# Side-chain replacements in a minibinder against a Flavobacterium PARP-type domain

The target was a PARP-type domain-containing protein from an unclassified Flavobacterium, and the sequence used may represent one domain of it. The binding site comprised its N-terminal strand and the neighbouring strands and loops, extending to a helix near the C-terminus. Every structure and outcome described here came from computation, and none was measured experimentally.

Target sequence: MAIIIEGRSKCKICGMTMSSKEDLIAFPRFTINEKDPLYFFYDRVFHKECFLNHSQKKNLIEKLIRDGYFDEYKNILDRLENEIK

Starting minibinder, 70 residues: SFDYDDFPGMTEEEAIRELVKFLRENGADAEKFLEVLRKSSSRIVDFRAPAFDKNGKLTGYVYIRIFRFQ

Predicted structure:
Amino acid sequence: MAIIIEGRSKCKICGMTMSSKEDLIAFPRFTINEKDPLYFFYDRVFHKECFLNHSQKKNLIEKLIRDGYFDEYKNILDRLENEIK
Amino acid sequence: SFDYDDFPGMTEEEAIRELVKFLRENGADAEKFLEVLRKSSSRIVDFRAPAFDKNGKLTGYVYIRIFRFQ
């Protein structure tokens, strides 16, 4: 389970605190490999916009969908697929 | 002190134990937190409680949010 304490927990992408008033995204314990390039996101919470600007966003979301987290991330995947890249 | 942005790598039990310690250090009701967590089946669990100093004076509120996954 991923956890925040409001006003104290920080987004590791931007270094700023997180609150319930902000749009947040959280990730499960999706790997046993601490050397996985995606381990940065393991069991953590981020500002959603910080995540959506991260270079690994698509790689992580596609992995999580493949691993069975479709209901959790389908809307994010749809948003990413609608971006003109 | 306790760094709440570095929960990765803790077991669920270890993380809950650290949250209970944090709540107690701030005079907040850790037993109520455990009850809320145990009774909830939600993907997002919110807990808010008053915090107090050693003299019993209200110092603010603690707010914990937990994201659960299958």
């Amino acid at each position: 389970m991923a956890i925040i304490i409001e006003g104290r927990s920080k987004c590791k992408i931007c270094g700023m605190t997180m609150s319930s008033k902000e749009d947040l995204i959280a990730f499960p314990r999706f790997t046993i490999n601490e050397k996985d390039p995606l381990y940065f996101f393991y069991d953590r919470v981020f500002h959603k916009e910080c995540f959506l600007n991260h270079s690994q966003k698509k790689n992580l979301i596609e992995k999580l969908i493949r691993d069975g987290y479709f209901d959790e991330y389908k809307n994010i995947l749809d948003r990413l697929e609608n971006e003109i890249k | 002190s306790f760094d709440y942005d570095d929960f990765p790598g803790m077991t669920e039990e270890e993380a809950i134990r650290e949250l209970v310690k944090f709540l107690r250090e701030n005079g907040a009701d850790a037993e109520k937190f455990l009850e809320v967590l145990r009774k909830s089946s939600s993907r997002i669990v919110d807990f808010r409680a008053p915090a107090f100093d050693k003299n019993g004076k209200l110092t603010g509120y603690v707010y914990i949010r937990i994201f659960r996954f299958q």

In the starting model, the binder's second strand paired with the target's N-terminal strand, with backbone hydrogen bonds from binder Tyr63, Arg65 and Phe67 to target Glu6, Ile4 and Ala2. The binder's opening loop and first helix covered target Met1, Ile3 and Ile5. Each mutant was built on, and compared with, the current lead, meaning the best design up to that point.

## P8V

The P8V replacement was predicted to leave the binder better able to bind the target. Pro8, in the binder's opening loop, had rested against target Arg44. Valine kept that contact and also reached target Tyr42, so its branched side chain probably buried more nonpolar surface. This mutant became the current lead.

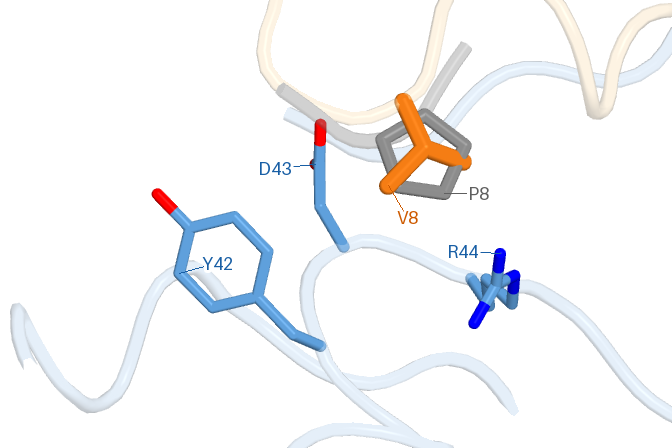
P8V beside target Tyr42, Asp43 and Arg44, with the old side chain gray, the new one orange and target residues blue. Only one of the repeated predictions is pictured each time, with dashes for its possible hydrogen bonds; some don't hold up in repeat predictions, and the text doesn't count them.

## T11Q/F67L

Predicted affinity for T11Q/F67L fell sharply, and the mutant was dropped. Binder Thr11, in a loop, had only grazed target Arg29, whereas Phe67 on the second strand lay against target Ala2, Leu24, Ala26 and Val45. The mutant could not be placed reliably on the target. Leucine may have been too small for that hydrophobic patch, although the replacements were not separated.

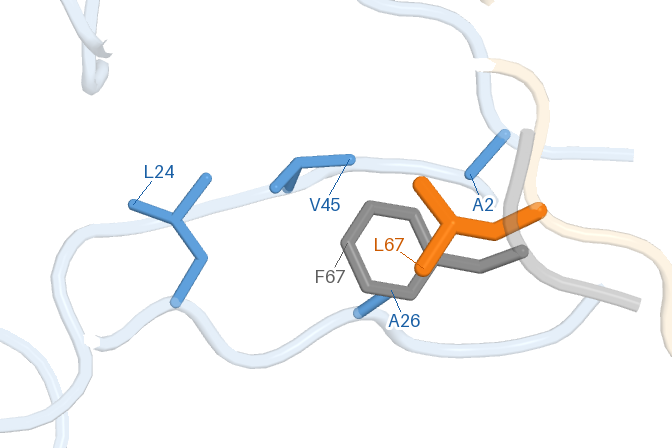
F67L with target Ala2, Leu24, Ala26 and Val45.

## E12V/I16L

With E12V/I16L in its first helix, the binder was expected to bind about equally well. Both positions still touched target Met1, but valine could not reproduce the hydrogen bond from Glu12 to the Met1 backbone. Elsewhere, binder Asp5 gained a salt bridge to target Lys12, and binder Ile66 lost contact with target Ile3. These shifts were apparently minor or offsetting, and the current lead stood.

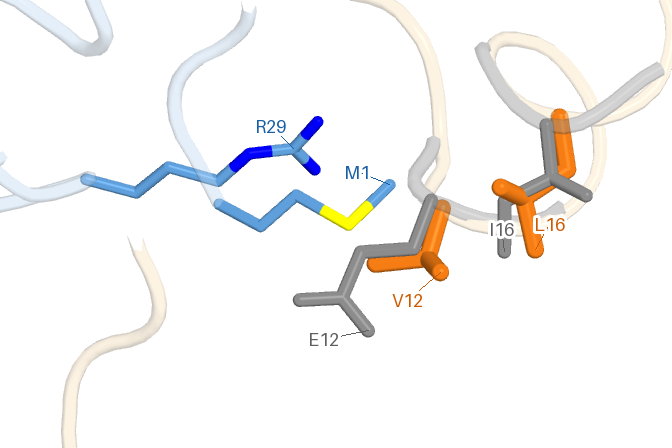
E12V/I16L near target Met1 and Arg29.

## E12Q/F22L

E12Q/F22L was modelled as leaving the binder about as able to bind as before, and was not adopted. In the first helix, Gln12 stayed against target Met1 without the hydrogen bond. Binder Phe22 had touched target Ile5 and Arg8, while leucine reached only Ile5. An aliphatic side chain against Ile5 thus seemed sufficient at this position.

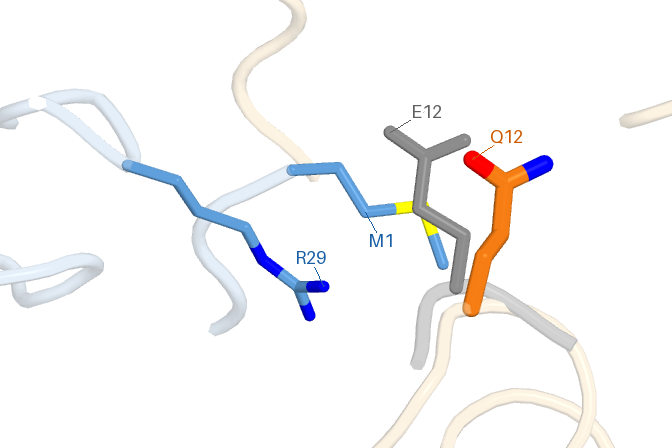
E12Q near target Met1 and Arg29.

## D3G/R68L

Predicted affinity for D3G/R68L stayed about the same. Glycine in the binder's opening loop removed a marginal contact between Asp3 and target Arg8. On the second strand, Leu68 met target Met1 where arginine had found no lasting partner, and binder Phe69 gained contact with target Ala2. The added nonpolar contact brought no evident net benefit, and neither replacement was kept.

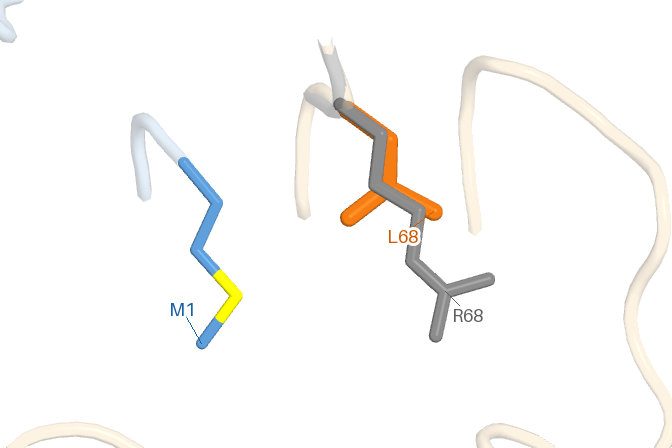
R68L beside target Met1.

## D5M

With D5M made, the binder was expected to hold the target about equally well. Its loop residue Asp5 had lain at the fringe of target Lys10 and Lys12, and methionine settled against target Ile5 instead. Trading a loose electrostatic attraction for a hydrophobic contact appeared to be an even exchange, so Asp5 remained.

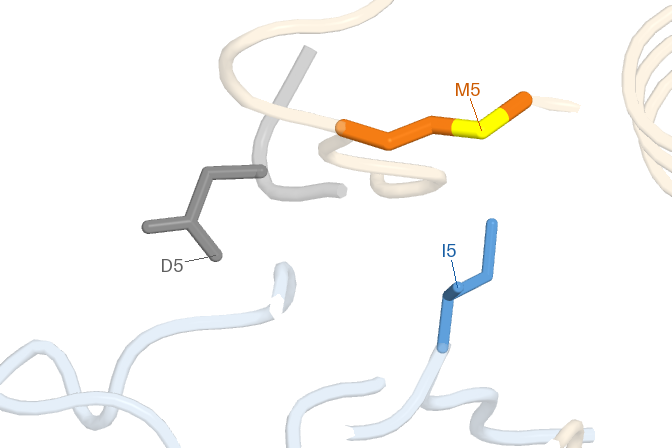
D5M beside target Ile5, with the old binder laid onto the new pose.

## I16N/L19V

I16N/L19V was predicted to leave the binder less able to bind, and was set aside. In the first helix, Ile16 had rested on target Met1, while the polar asparagine only brushed Met1 and Ile3. Binder Leu19 had spanned target Ile3 and Ile5, but the shorter valine reached Ile3 alone. Thinner hydrophobic cover of the target strand was the likely cost, despite new contacts from binder Asp5 to target Lys12 and binder Ile64 to target Ile5.

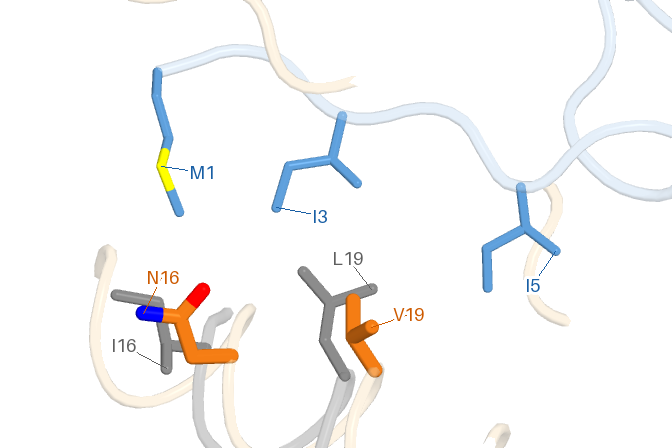
I16N/L19V with target Met1, Ile3 and Ile5.

## F22H/F69Y

Computed affinity for F22H/F69Y dropped steeply, and the current lead was retained. His22, in the binder's helix, kept target Ile5 but lost Arg8. In the binder's terminal loop, Tyr69 preserved the packing against target Ala26, Phe27 and Pro28 and added a hydrogen bond to the Ala26 backbone.

The contacts did not explain so large a fall, particularly since Leu22 had given up Arg8 without evident harm. One possibility was the cost of stripping water from a polar group, on either new ring, in nonpolar surroundings.

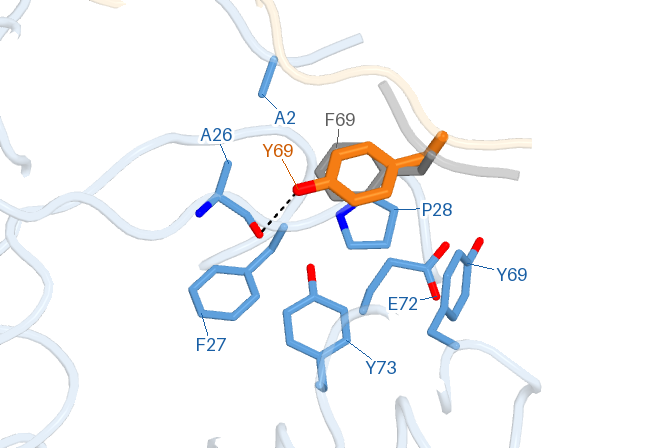
F69Y among target residues including Ala2, Ala26, Phe27 and Pro28.

## Y4K/I66F

With Y4K/I66F, the binder was expected to bind worse, and neither replacement went forward. Its loop residue Tyr4 had skimmed target Ser9, and lysine made no persistent contact. On the second strand, Phe66 touched target Met1 and Ile3 as isoleucine had. Binder Val8 and Gly9 gained contact with target Asp43, while binder Ile16 lost target Met1. The larger ring may have crowded the helix, although an effect of the lysine could not be excluded.

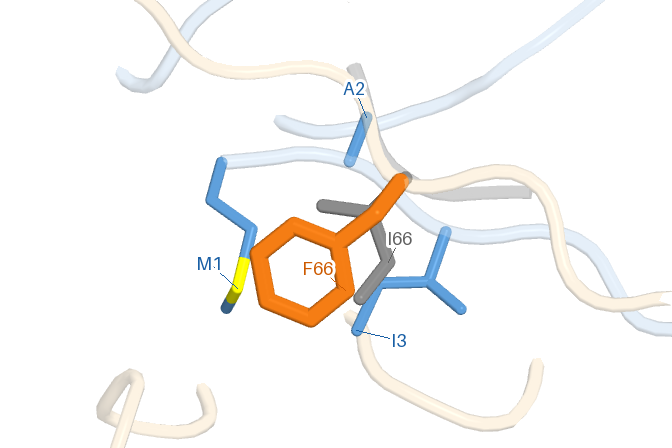
I66F with target Met1, Ala2 and Ile3.

## Y63W/F67L

Y63W/F67L was predicted to leave the binder far less able to bind, and was discarded. Both positions belonged to the pairing strand, where Tyr63 had bonded to target Glu6 and Phe67 to target Ala2. No dependable arrangement of the complex emerged. Because T11Q/F67L had behaved likewise, the shared loss of the Phe67 ring was the simplest explanation, though F67L was never examined alone.

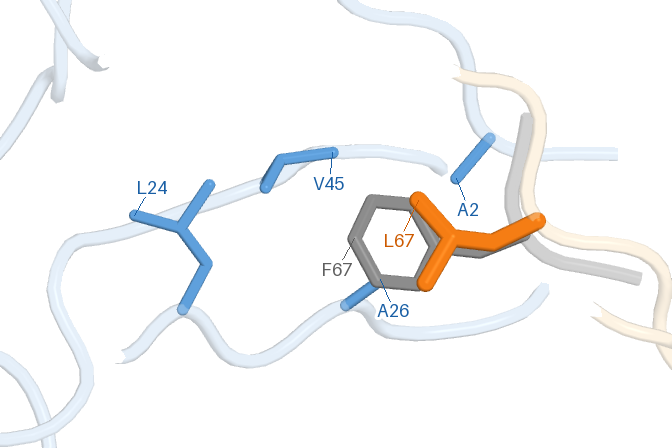
F67L against target Ala2, Leu24, Ala26 and Val45.

## F69M

Predicted affinity for F69M went down markedly. Methionine in the binder's terminal loop still touched target Ala26 and Pro28, but it lost Phe27. As a single replacement, it showed that hydrophobicity alone did not satisfy the model here. A flat, rigid ring probably fitted against the target's aromatic and proline rings better than a flexible chain could. Phe69 was kept.

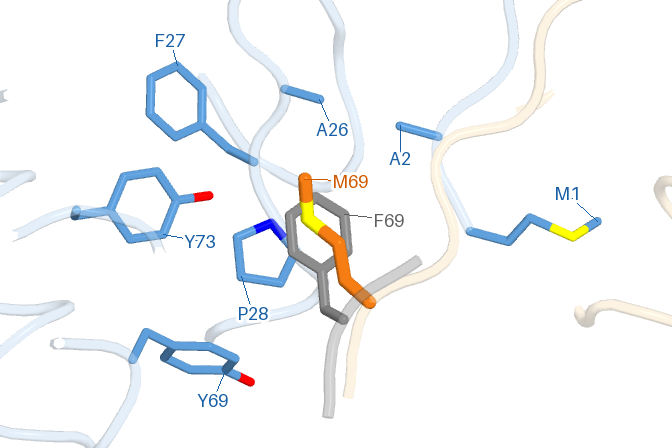
F69M among target residues including Ala26, Phe27, Pro28 and Tyr73.

## E12Q

With E12Q alone, the binder was expected to bind about as well as the current lead, which stayed in place. Glutamine in the helix again touched target Met1 without bonding to its backbone, and binder Asp5 formed a salt bridge with target Lys12. The charge and hydrogen bond of Glu12 therefore seemed dispensable, or readily compensated.

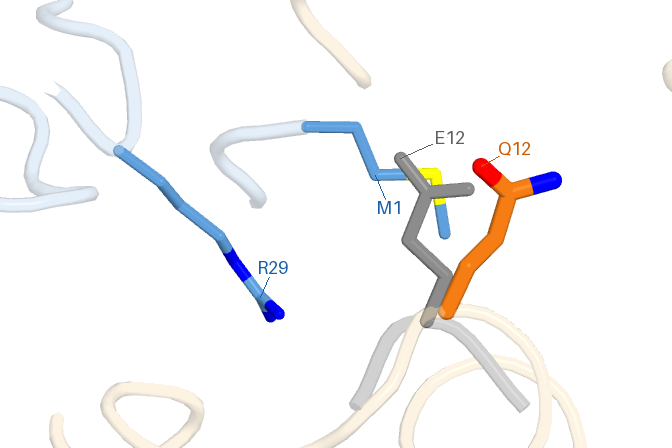
E12Q with target Met1 and Arg29.

## F22W/I64Y

F22W/I64Y was modelled as leaving the binder much less able to bind, and was rejected. In the helix, Trp22 lost target Ile5 and scarcely reached Arg8. On the second strand, Ile64 had lightly touched target Ile3, Ile4 and Ile5, whereas tyrosine pressed against Ile5. Binder Leu19 lost its own contact with Ile5, suggesting that the added bulk disturbed the packing around this target residue. New contacts from binder Tyr4 to target Arg44 and Val45 did not compensate.

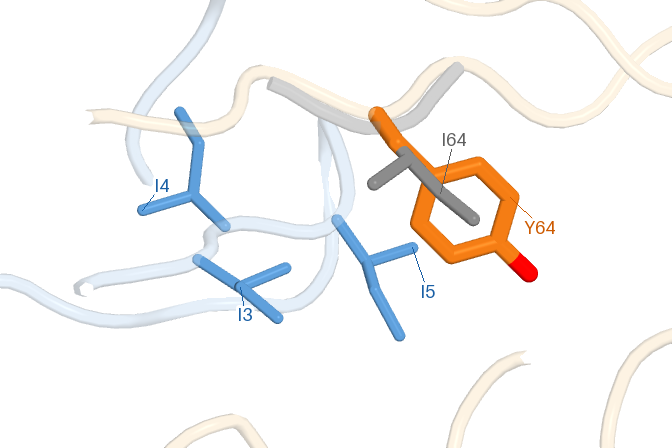
I64Y beside target Ile3, Ile4 and Ile5.

## Y4T/I16A

Computed affinity for Y4T/I16A was essentially unchanged, and the pair was not retained. Thr4 in the binder's loop sat more closely against target Ser9 than tyrosine had, and the backbone of binder Gly9 bonded to target Asp43. In the helix, Ala16 gave up the contact with target Met1. This tolerance hinted that the earlier I16N/L19V penalty arose from shortening Leu19 or introducing asparagine, more than from losing Ile16.

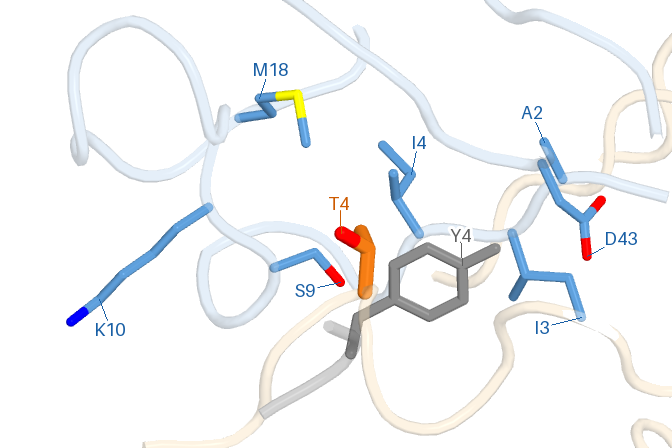
Y4T with target residues including Ser9, Lys10 and Asp43.

## N26I/Q70V

With N26I/Q70V, the binder was predicted to bind about equally well. Asn26 in its helix had just reached target Arg8, and isoleucine found no stable partner. At the binder's C-terminus, valine grazed target Tyr69 and Glu72 much as glutamine had. Both positions were probably too peripheral for a hydrophobic side chain to become buried, and the current lead was unchanged.

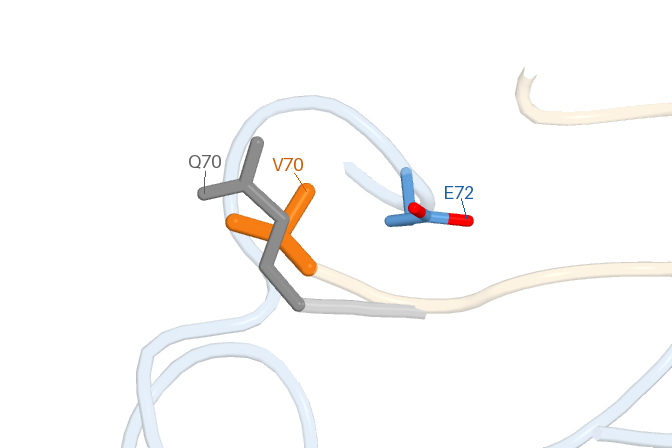
Q70V near target Glu72.

## E12D/Y63V

E12D/Y63V was predicted to leave the binder better able to bind, and became the current lead. Asp12 in the helix kept both the packing and the hydrogen bond with target Met1, and added a salt bridge to target Arg29. Val63 preserved the strand pairing and packing with target Glu6, while binder Arg65 gained a hydrogen bond to the backbone of target Ser20. The shorter acid may have placed its charge better, or the β-branched valine may have steadied the strand; their contributions were not separated.

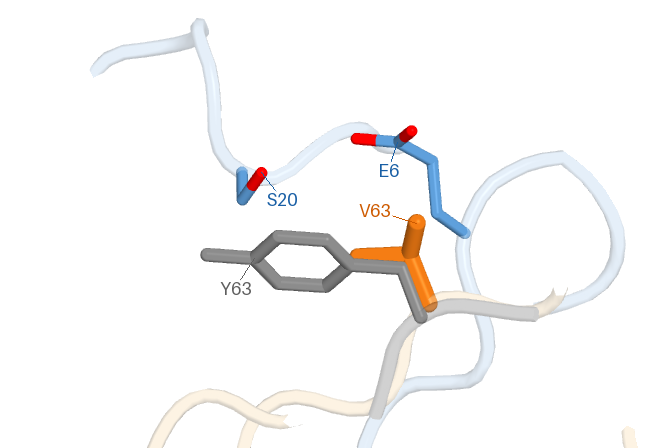
Y63V with target Glu6 and Ser20.

## Y4P/A15K

Predicted affinity for Y4P/A15K went up, and both replacements were carried forward. In the binder's loop, Pro4 exchanged a backbone hydrogen bond to target Ser9 for packing against Arg8 and Ser9, and may have stiffened the chain.

In the helix, Ala15 had hardly reached target Met1 and Ile3. Lysine lay against both, bonded to the Met1 backbone and formed a salt bridge with target Asp43, although it also approached the positive charge of target Arg29. The backbone of binder Gln70 gained a hydrogen bond to target Glu72. Lysine's long nonpolar stem and charged tip seemed suited to this mixed surface, but the gain could be assigned only to the pair.

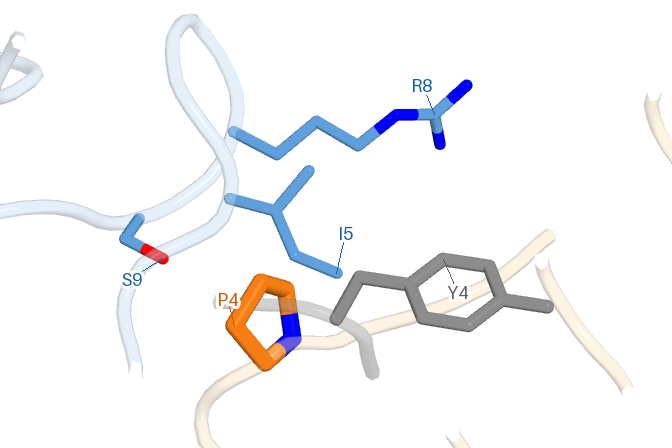
Y4P beside target Ile5, Arg8 and Ser9.

## K15D

With K15D, the binder was expected to bind far worse, so Lys15 stayed. Aspartate still touched target Met1 and Ile3 but reversed the electrostatics, pairing with target Arg29 while lying near the like charge of target Asp43. The opening loop also loosened, as binder Asp5, Phe7 and Val8 lost contact with target Arg44, Ile5 and Tyr42, respectively. Repulsion from Asp43 may have displaced that loop, and the bridge to Arg29 was apparently no substitute.

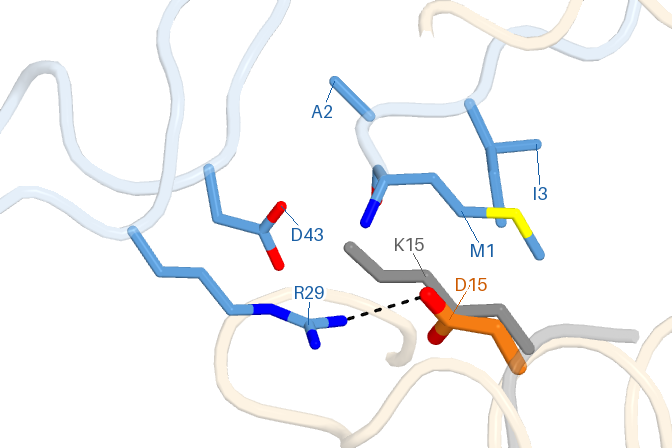
K15D with target Met1, Ala2, Ile3, Arg29 and Asp43.

## The final design and the target's preferences

The best design overall was Y4P/P8V/E12D/A15K/Y63V. It was predicted to bind far better than the starting minibinder, and its interface was modelled with confidence.

Final sequence: SFDPDDFVGMTDEEKIRELVKFLRENGADAEKFLEVLRKSSSRIVDFRAPAFDKNGKLTGYVVIRIFRFQ

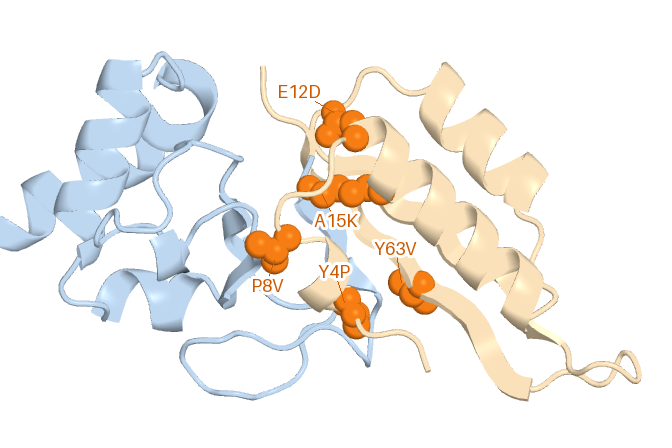
The whole final complex, with the target pale blue, the binder pale orange and side chains that differ from the start as orange spheres.

The predictions favored a binder that paired its strand with target Ala2, Ile4 and Glu6 through positions 67, 65 and 63, and covered the hydrophobic surface on either side. On one side they favored phenylalanine at binder position 67, against target Leu24, Ala26 and Val45, and at 69, against target Ala26, Phe27 and Pro28. On the other they favored binder Leu19 across target Ile3 and Ile5, with phenylalanine or leucine at 22. Around this core, the preferred binder residues were Val8 against target Tyr42 and Arg44, and Lys15 reaching target Asp43. Pro4, Asp12 and Val63 were supported only as members of pairs.

The clearest things to avoid, according to the predictions, were an acid at binder position 15 and a flexible chain in place of the ring at 69. Paired replacements also cautioned against smaller side chains at 19 and 67, more polar rings at 22 and 69, and extra bulk at 22, 64 and 66. Added hydrophobicity at binder positions 5, 26, 68 and 70 offered no predicted advantage.